Substitutions in a minibinder against Csm2

The starting design is a 63-residue minibinder whose two helices and N-terminal loop lie against a mostly helical face of its target, the type III-A CRISPR-associated protein Csm2 from Sutterellaceae. All structures here are predictions, and each effect on binding is a computed judgment of the modelled interface, not a measurement.

Target sequence: MVDPQYDIVSYAQKHIILGQKIDPGLFSDVAQEVAQACSTVKSLNASSQVRRFYDEIVMWDEKINSKAPAVRDEIFSDCAPYIWMITAKLAYAKGRKLITDDFQTIFTLLIKQINNPLTLKQAKTFFEAYIGFAKALELKERK

Starting binder sequence: QIPIKDDEEAYAAIALIRILISYLRDVIEKGGKENTEEFIEYLLENIEETLEEIEEYIEAQSQ

Co-folded model of the target and the binder:
């Protein structure tokens, strides 16, 4: 759906915005568009590779959001540098030729918006939606 | 899981290790927090995993 003049990175910059007010389609239409664009190159952005990033986000979400609401912000502040370190792992995966430039750029922009327990959970939910759409495309291609 | 395939990928792994070591220095220098040991162990585990990937590549080259 993205016009060739408007690449998927420009679309993601406009529509992937975490926080108090999010695009109603963030976990549906937006995730689907990103999954479609990032599923076009054979053997790159494989679901097993994407799940490694997702599992890391799940670990941080469980560590922080399992706690009583009153203490979540303090725990998040302690963990934040290591959550953001996922961007270095994205760069590594790109250097390993496991993910595309678009995937690295889009998910880096997602990770960099994680600034509190709410946005951490939203990033996790976006990963979940992305994985679901990407898996559906993968299965369709195998027939 | 996916093995390193060439020197370019190995250099990417080395770059990640340098970043991880930089984080480790920062954690040690700041110190004194209850979570410090957990963050150190987390960083060391990531470094060890990445080093193992490089070692496997070097061993495959000697085949």
């Amino acid at each position: 759906m993205v016009d060739p003049q408007y690449d998927i990175v420009s679309y993601a910059q406009k529509h992937i915005i975490l926080g108090q007010k999010i695009d109603p389609g963030l976990f549906s239409d937006v995730a689907q568009e990103v999954a479609q664009a990032c599923s076009t190159v054979k053997s790159l952005n494989a679901s097993s590779q994407v799940r490694r990033f997702y599992d890391e986000i799940v670990m941080w979400d469980e560590k922080i959001n399992s706690k009583a609401p009153a203490v979540r912000d303090e725990i998040f502040s302690d963990c934040a540098p290591y959550i953001w370190m996922i961007t270095a792992k994205l760069a590594y995966a790109k250097g390993r030729k496991l993910i595309t430039d678009d995937f690295q750029t889009i998910f880096t922009l997602l990770i960099k918006q994680i600034n509190n327990p709410l946005t951490l959970k939203q990033a996790k939910t976006f990963f979940e939606a992305y994985i679901g759409f990407a898996k559906a495309l993968e299965l369709k291609e195998r027939k | 899981q996916i093995p390193i395939k060439d020197d370019e990928e190995a250099y990417a792994a080395i770059a990640l290790i340098r970043i991880l070591i930089s984080y480790l220095r920062d954690v040690i220098e700041k110190g004194g927090k209850e979570n410090t040991e957990e963050f150190i162990e987390y960083l060391l585990e990531n470094i060890e995993e990445t080093l193992e990937e490089i070692e496997e590549y070097i061993e495959a080259q000697s085949q």

The binder's N-terminal loop and the beginning of helix 1 meet target R96, K97 and L98. Helix 1 then runs along target G95, Y92, A88, M85, Y82 and P81. Helix 2 lies beside it, covering target M59 and W60 and making polar contacts with target R52, E56, K63 and K89. Substitutions always refer to the binder, and each variant is compared with the parent sequence, the best design up to that point.

Variant 1. Q1M/L20V changes two sites. Binder Q1 only grazes target R52, while L20, in helix 1, rests on target M85. The pair comes out ahead in the prediction. M1 still just brushes R52, V20 keeps the contact with M85, and binder E53 gains a salt bridge to R52. A smaller hydrophobic residue appears sufficient against M85, but the gain cannot be assigned to either substitution alone. Both are carried forward.

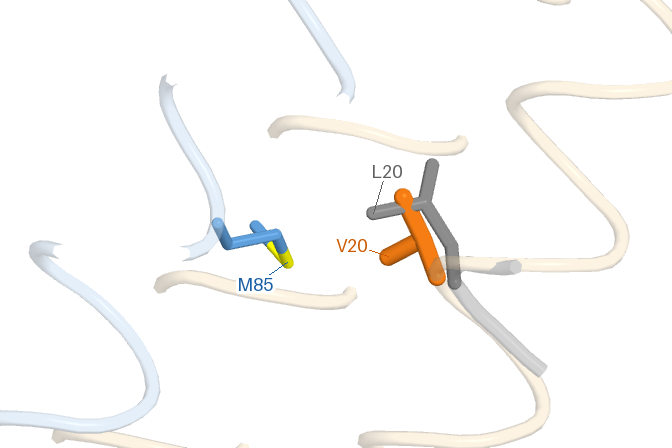
L20V beside target M85, with the old side chain in gray, the new one in orange and the target in blue. The close-ups each come from a single predicted structure, whose polar contacts are dashed; a bond that most other predictions lack is treated as absent in the text.

Variant 2. A13V enlarges a helix 1 alanine that lies against target Y92. Predicted binding is greatly reduced. The model no longer places the binder with confidence, so no new contacts can be described. There may be room for little more than a methyl group beside the tyrosine, and the β-branched valine is also less comfortable in a helix. A13 stays.

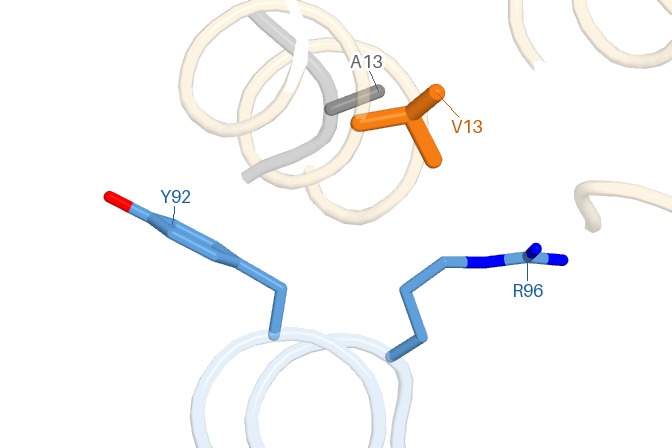
A13V with target Y92 and R96.

Variant 3. L16F replaces the helix 1 leucine that touches target A88 and Y92. The predicted effect is positive. F16 keeps both contacts and also reaches target K89, although the salt bridge from binder E53 to target R52 is lost. The small side chain of A88 probably leaves space for a ring, which can lie against the tyrosine and the hydrocarbon part of the lysine. F16 joins the parent sequence.

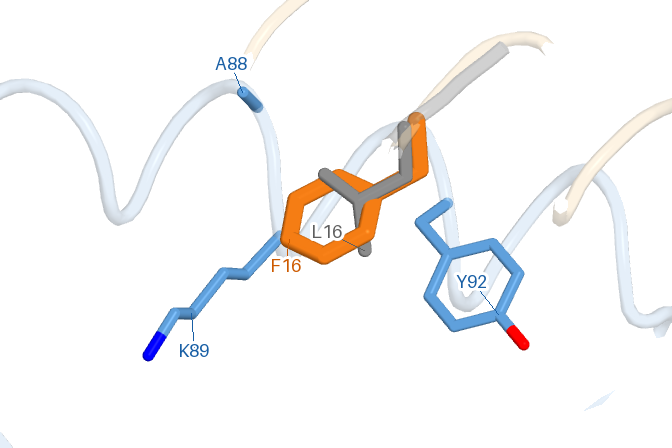
L16F with target A88, K89 and Y92.

Variant 4. Y42K alters a helix 2 tyrosine that hydrogen-bonds to target E56 and K89 and makes close contact with target E56, M59, W60, Y82 and M85. This variant is inferior by the score. K42 touches only M59. Binder Y23 and L43 also lose contact with target Y82, and binder N46 loses its hydrogen bond to K89. A thin, flexible lysine seems unable to replace a ring that covers nonpolar surface while its hydroxyl serves two polar partners. Y42 is retained.

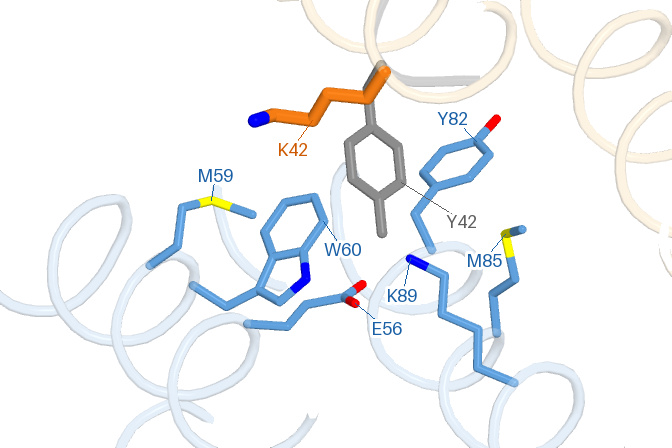
Y42K with target E56, M59, W60, Y82, M85 and K89.

Variant 5. F39M/T50L changes two residues of helix 2. Binder F39 sits among target W60, D78, C79 and Y82, and T50 is in light contact with target Y92. The variant falls far behind in the prediction. M39 keeps W60 and Y82 but misses D78 and C79, while L50 presses more fully on Y92. Farther away, binder I4, D6 and A12 lose their respective contacts with target R96, K97 and G95. Poorer filling at position 39 or crowding near Y92 could have shifted the binder, and the two effects cannot be separated. Neither substitution is kept.

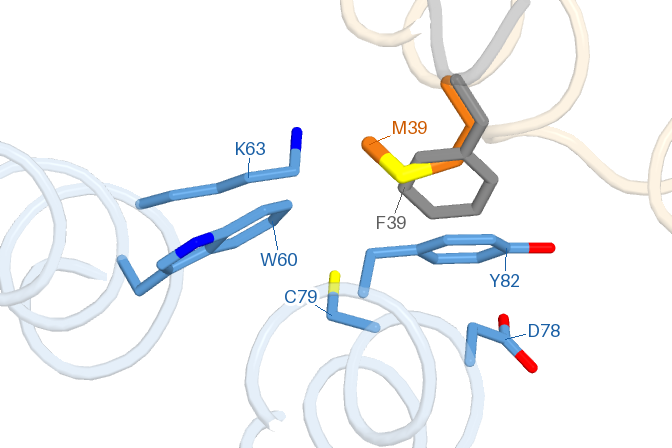
F39M with target W60, K63, D78, C79 and Y82.

Variant 6. I2P falls in the N-terminal loop, where binder I2 touches target L98 and makes a backbone hydrogen bond to target R96. The substitution is expected to help. P2 preserves both interactions, and the neighboring M1 now settles against target Y92, R96 and L98. Proline restricts the backbone, so together with binder P3 it may hold the loop in a shape that presents the methionine to this patch. P2 is carried forward.

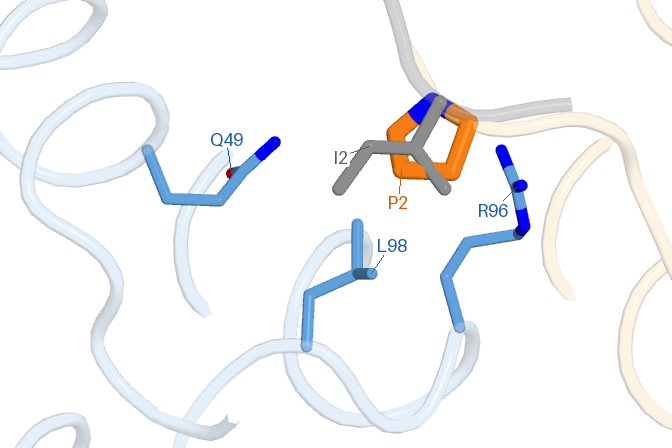
I2P with target Q49, R96 and L98.

Variant 7. V27E puts an acid in place of the helix 1 valine that leans on target Y82. Predicted binding is essentially unchanged. E27 hydrogen-bonds to Y82, apparently trading a nonpolar contact for a polar one of similar worth. A tyrosine can accommodate either, through its ring or its hydroxyl. The parent sequence keeps V27.

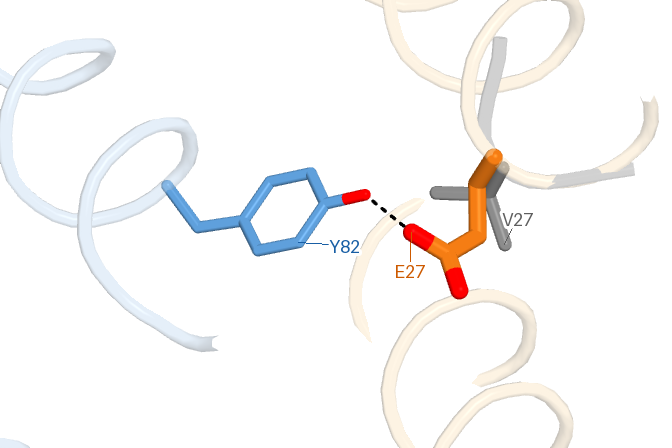
V27E with target Y82.

Variant 8. F39H exchanges the phenyl ring that contacts target W60, D78, C79 and Y82 for a smaller, more polar ring. The variant comes out about level in the prediction. H39 keeps D78, C79 and Y82 but gives up W60, and binder Y42 picks up a contact with Y82. A flat ring may matter more at this site than strong hydrophobicity. With no clear gain, F39 remains.

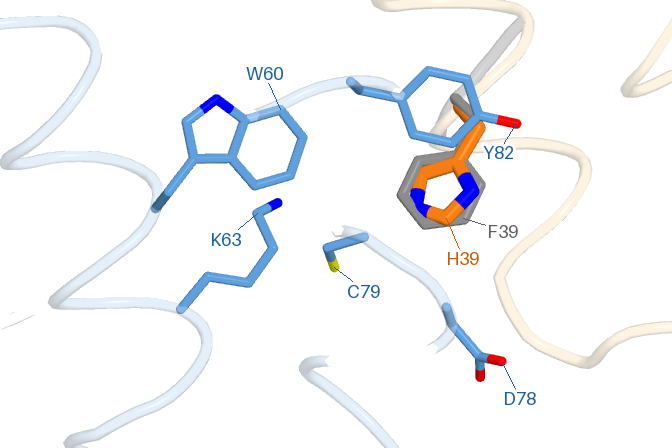
F39H with target W60, K63, D78, C79 and Y82.

Variant 9. I19V removes one carbon from a helix 1 residue that rests against target A88. The predicted effect is neutral. V19 now scarcely reaches A88, which suggests that this contact contributes little, perhaps because binder F16 also covers the alanine. I19 stays.

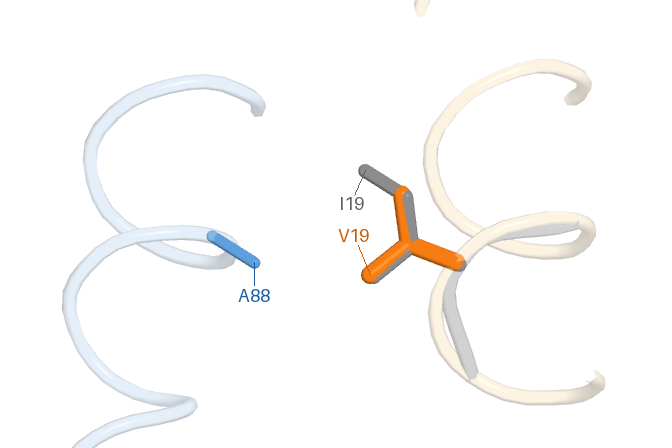
I19V with target A88.

Variant 10. I58V shortens a residue late in helix 2 that has no lasting contact with the target. By the score, it is neither superior nor inferior. V58 also stays clear of the target, so a conservative change here probably leaves the interface undisturbed. It is not adopted.

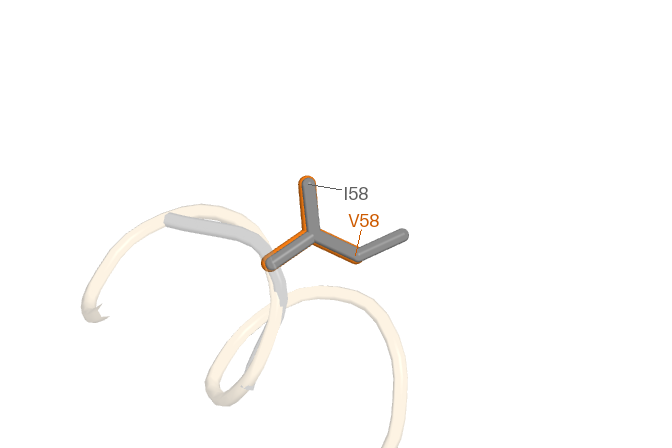
I58V, with no target residue close enough to be drawn.

Variant 11. V27A/N35P combines a change in each helix. Binder V27 touches target Y82, and N35, early in helix 2, brushes target K63 and D78. Together they are expected to hurt badly. A27 still touches Y82 and adds a backbone hydrogen bond to it, while P35 lies against D78. However, binder Y23 loses target P81, F39 loses D78, and Y42 loses target W60. The proline may distort the helix or the alanine may let the binder shift, but neither is tested alone. Both are dropped.

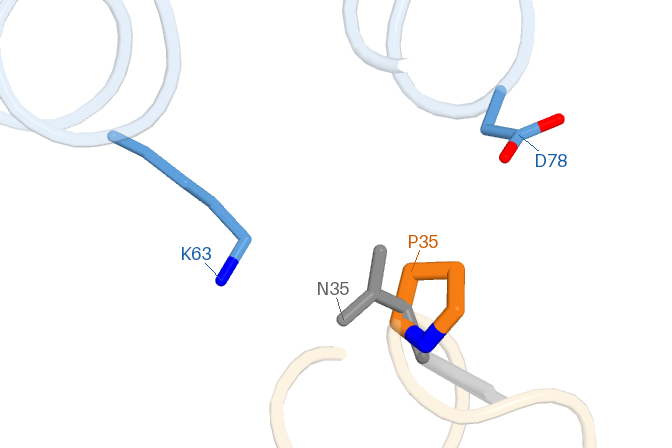
N35P with target K63 and D78.

Variant 12. N46R replaces the helix 2 asparagine that hydrogen-bonds to target K89. The predicted effect is strongly negative. R46 brings a positive charge close to the lysine, and binder V20 loses contact with target M85. Charge repulsion, added bulk and the loss of a hydrogen-bond acceptor are all likely contributors. N46 is retained.

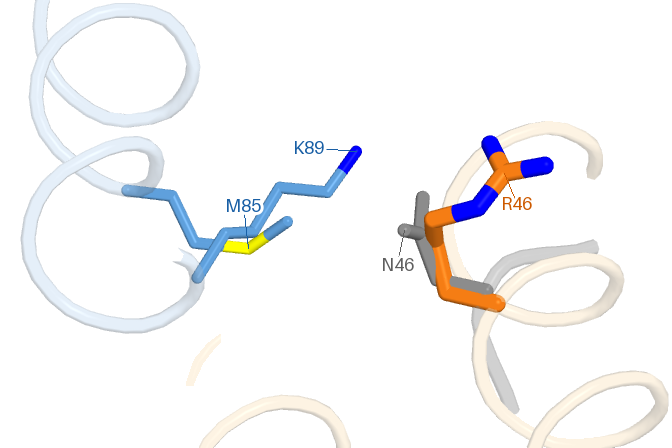
N46R with target M85 and K89.

Variant 13. E45D shortens a helix 2 acid that makes no consistent contact with the target. Predicted binding stays about the same. D45 keeps the charge and likewise finds no steady partner, so side-chain length seems unimportant here. The parent sequence keeps E45.

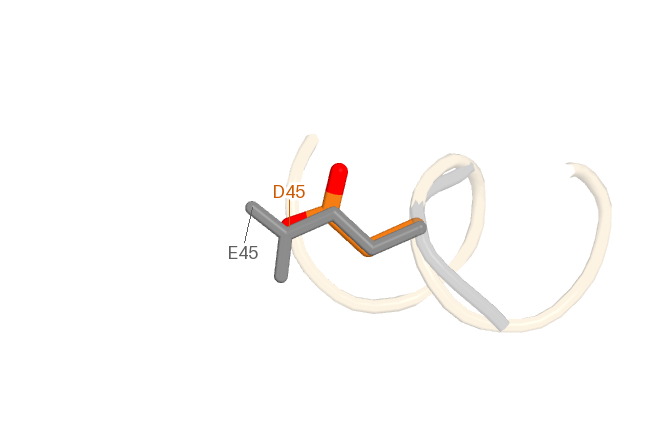
E45D, with no target residue close enough to be drawn.

Variant 14. M1E makes the first residue acidic. In the parent sequence, M1 lies against target R52, Y92, R96 and L98. The variant comes out behind in the prediction. E1 only skims target Q49 and R52 and has left the rest of the patch. Despite the two arginines, the site appears to prefer a nonpolar chain that can contact the tyrosine, the leucine and the arginine stems. M1 stays.

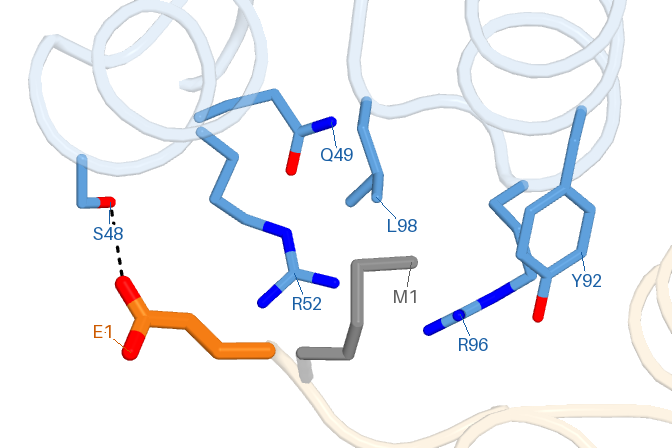
M1E with target S48, Q49, R52, Y92, R96 and L98.

Variant 15. S22G removes the side chain of a helix 1 serine with no persistent target contact. The prediction shows no real difference. G22 also has no steady partner on the target. Glycine generally destabilizes helices, but any such cost is not apparent in this comparison. S22 remains.

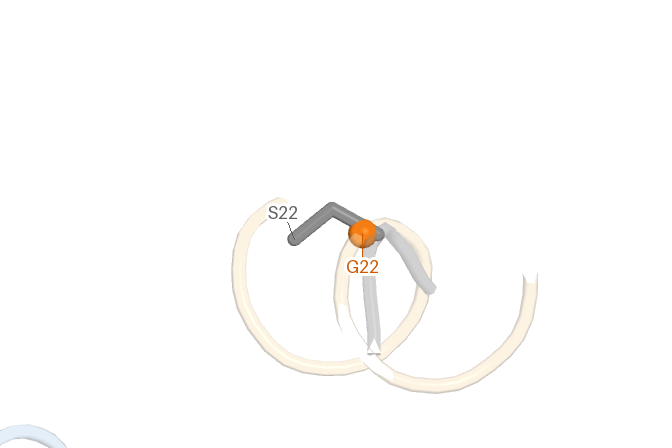
S22G, with no target residue close enough to be drawn.

Variant 16. Y23W/F39L changes two aromatic residues. Binder Y23 spans target P81, Y82 and M85, while F39 meets target W60, D78, C79 and Y82. The variant is far inferior by the score. W23 keeps the tyrosine's partners, L39 retains only W60 and Y82, and binder M1 loses contact with target R96. Leucine misses D78 and C79 just as methionine does, which fits a preference for a ring at position 39. Both cases involve a second substitution, however, and here the bulkier tryptophan could be responsible. Neither change is kept.

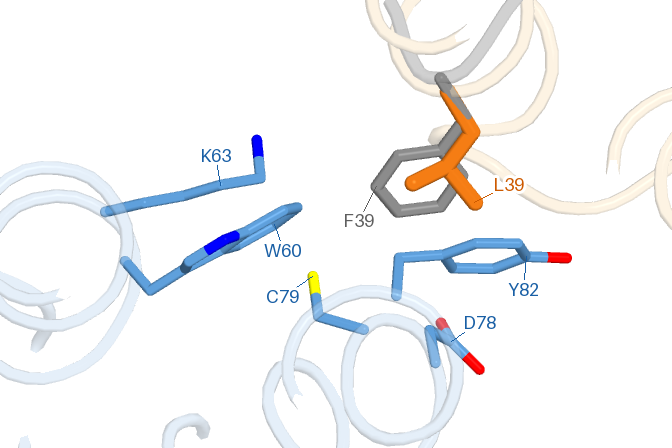
F39L with target W60, K63, D78, C79 and Y82.

The best design overall is variant 6, which carries Q1M/I2P/L16F/L20V. It comes out far ahead of the starting design in the prediction, and its interface is modelled with confidence.

Final binder sequence: MPPIKDDEEAYAAIAFIRIVISYLRDVIEKGGKENTEEFIEYLLENIEETLEEIEEYIEAQSQ

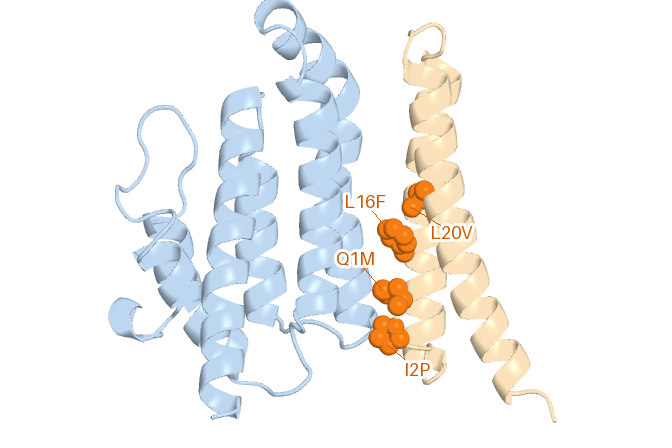
The final complex, with the target in pale blue, the binder in pale orange and the side chains that differ from the start as orange spheres.

The predictions favor a binder that covers the target's strip from Y82 to Y92 with side chains matched to the available space. On helix 1, that means a small alanine at position 13 against target Y92 and a phenylalanine at 16 over target A88, K89 and Y92. Binder V20 and Y23 cover target M85, though their separate contributions are untested. At the N-terminus, the favored arrangement is a nonpolar methionine followed by proline, set against target R96 and L98. Binder D6, E8, E9 and E53, which are never varied, form the modelled salt bridges to target R96 and K97.

On helix 2, the predictions favor tyrosine at 42 to span target E56, W60, M85 and K89, and a neutral hydrogen-bond acceptor such as asparagine at 46 facing K89. Position 39 probably needs a ring near target C79 and Y82, with phenylalanine and histidine about equal. Binder positions 19, 22, 27, 45 and 58 each tolerate the single substitution tried there. The changes to avoid, by these predictions, are added bulk at 13, lysine at 42, a positive charge at 46 and an acid at 1, along with the combinations F39M/T50L, V27A/N35P and Y23W/F39L.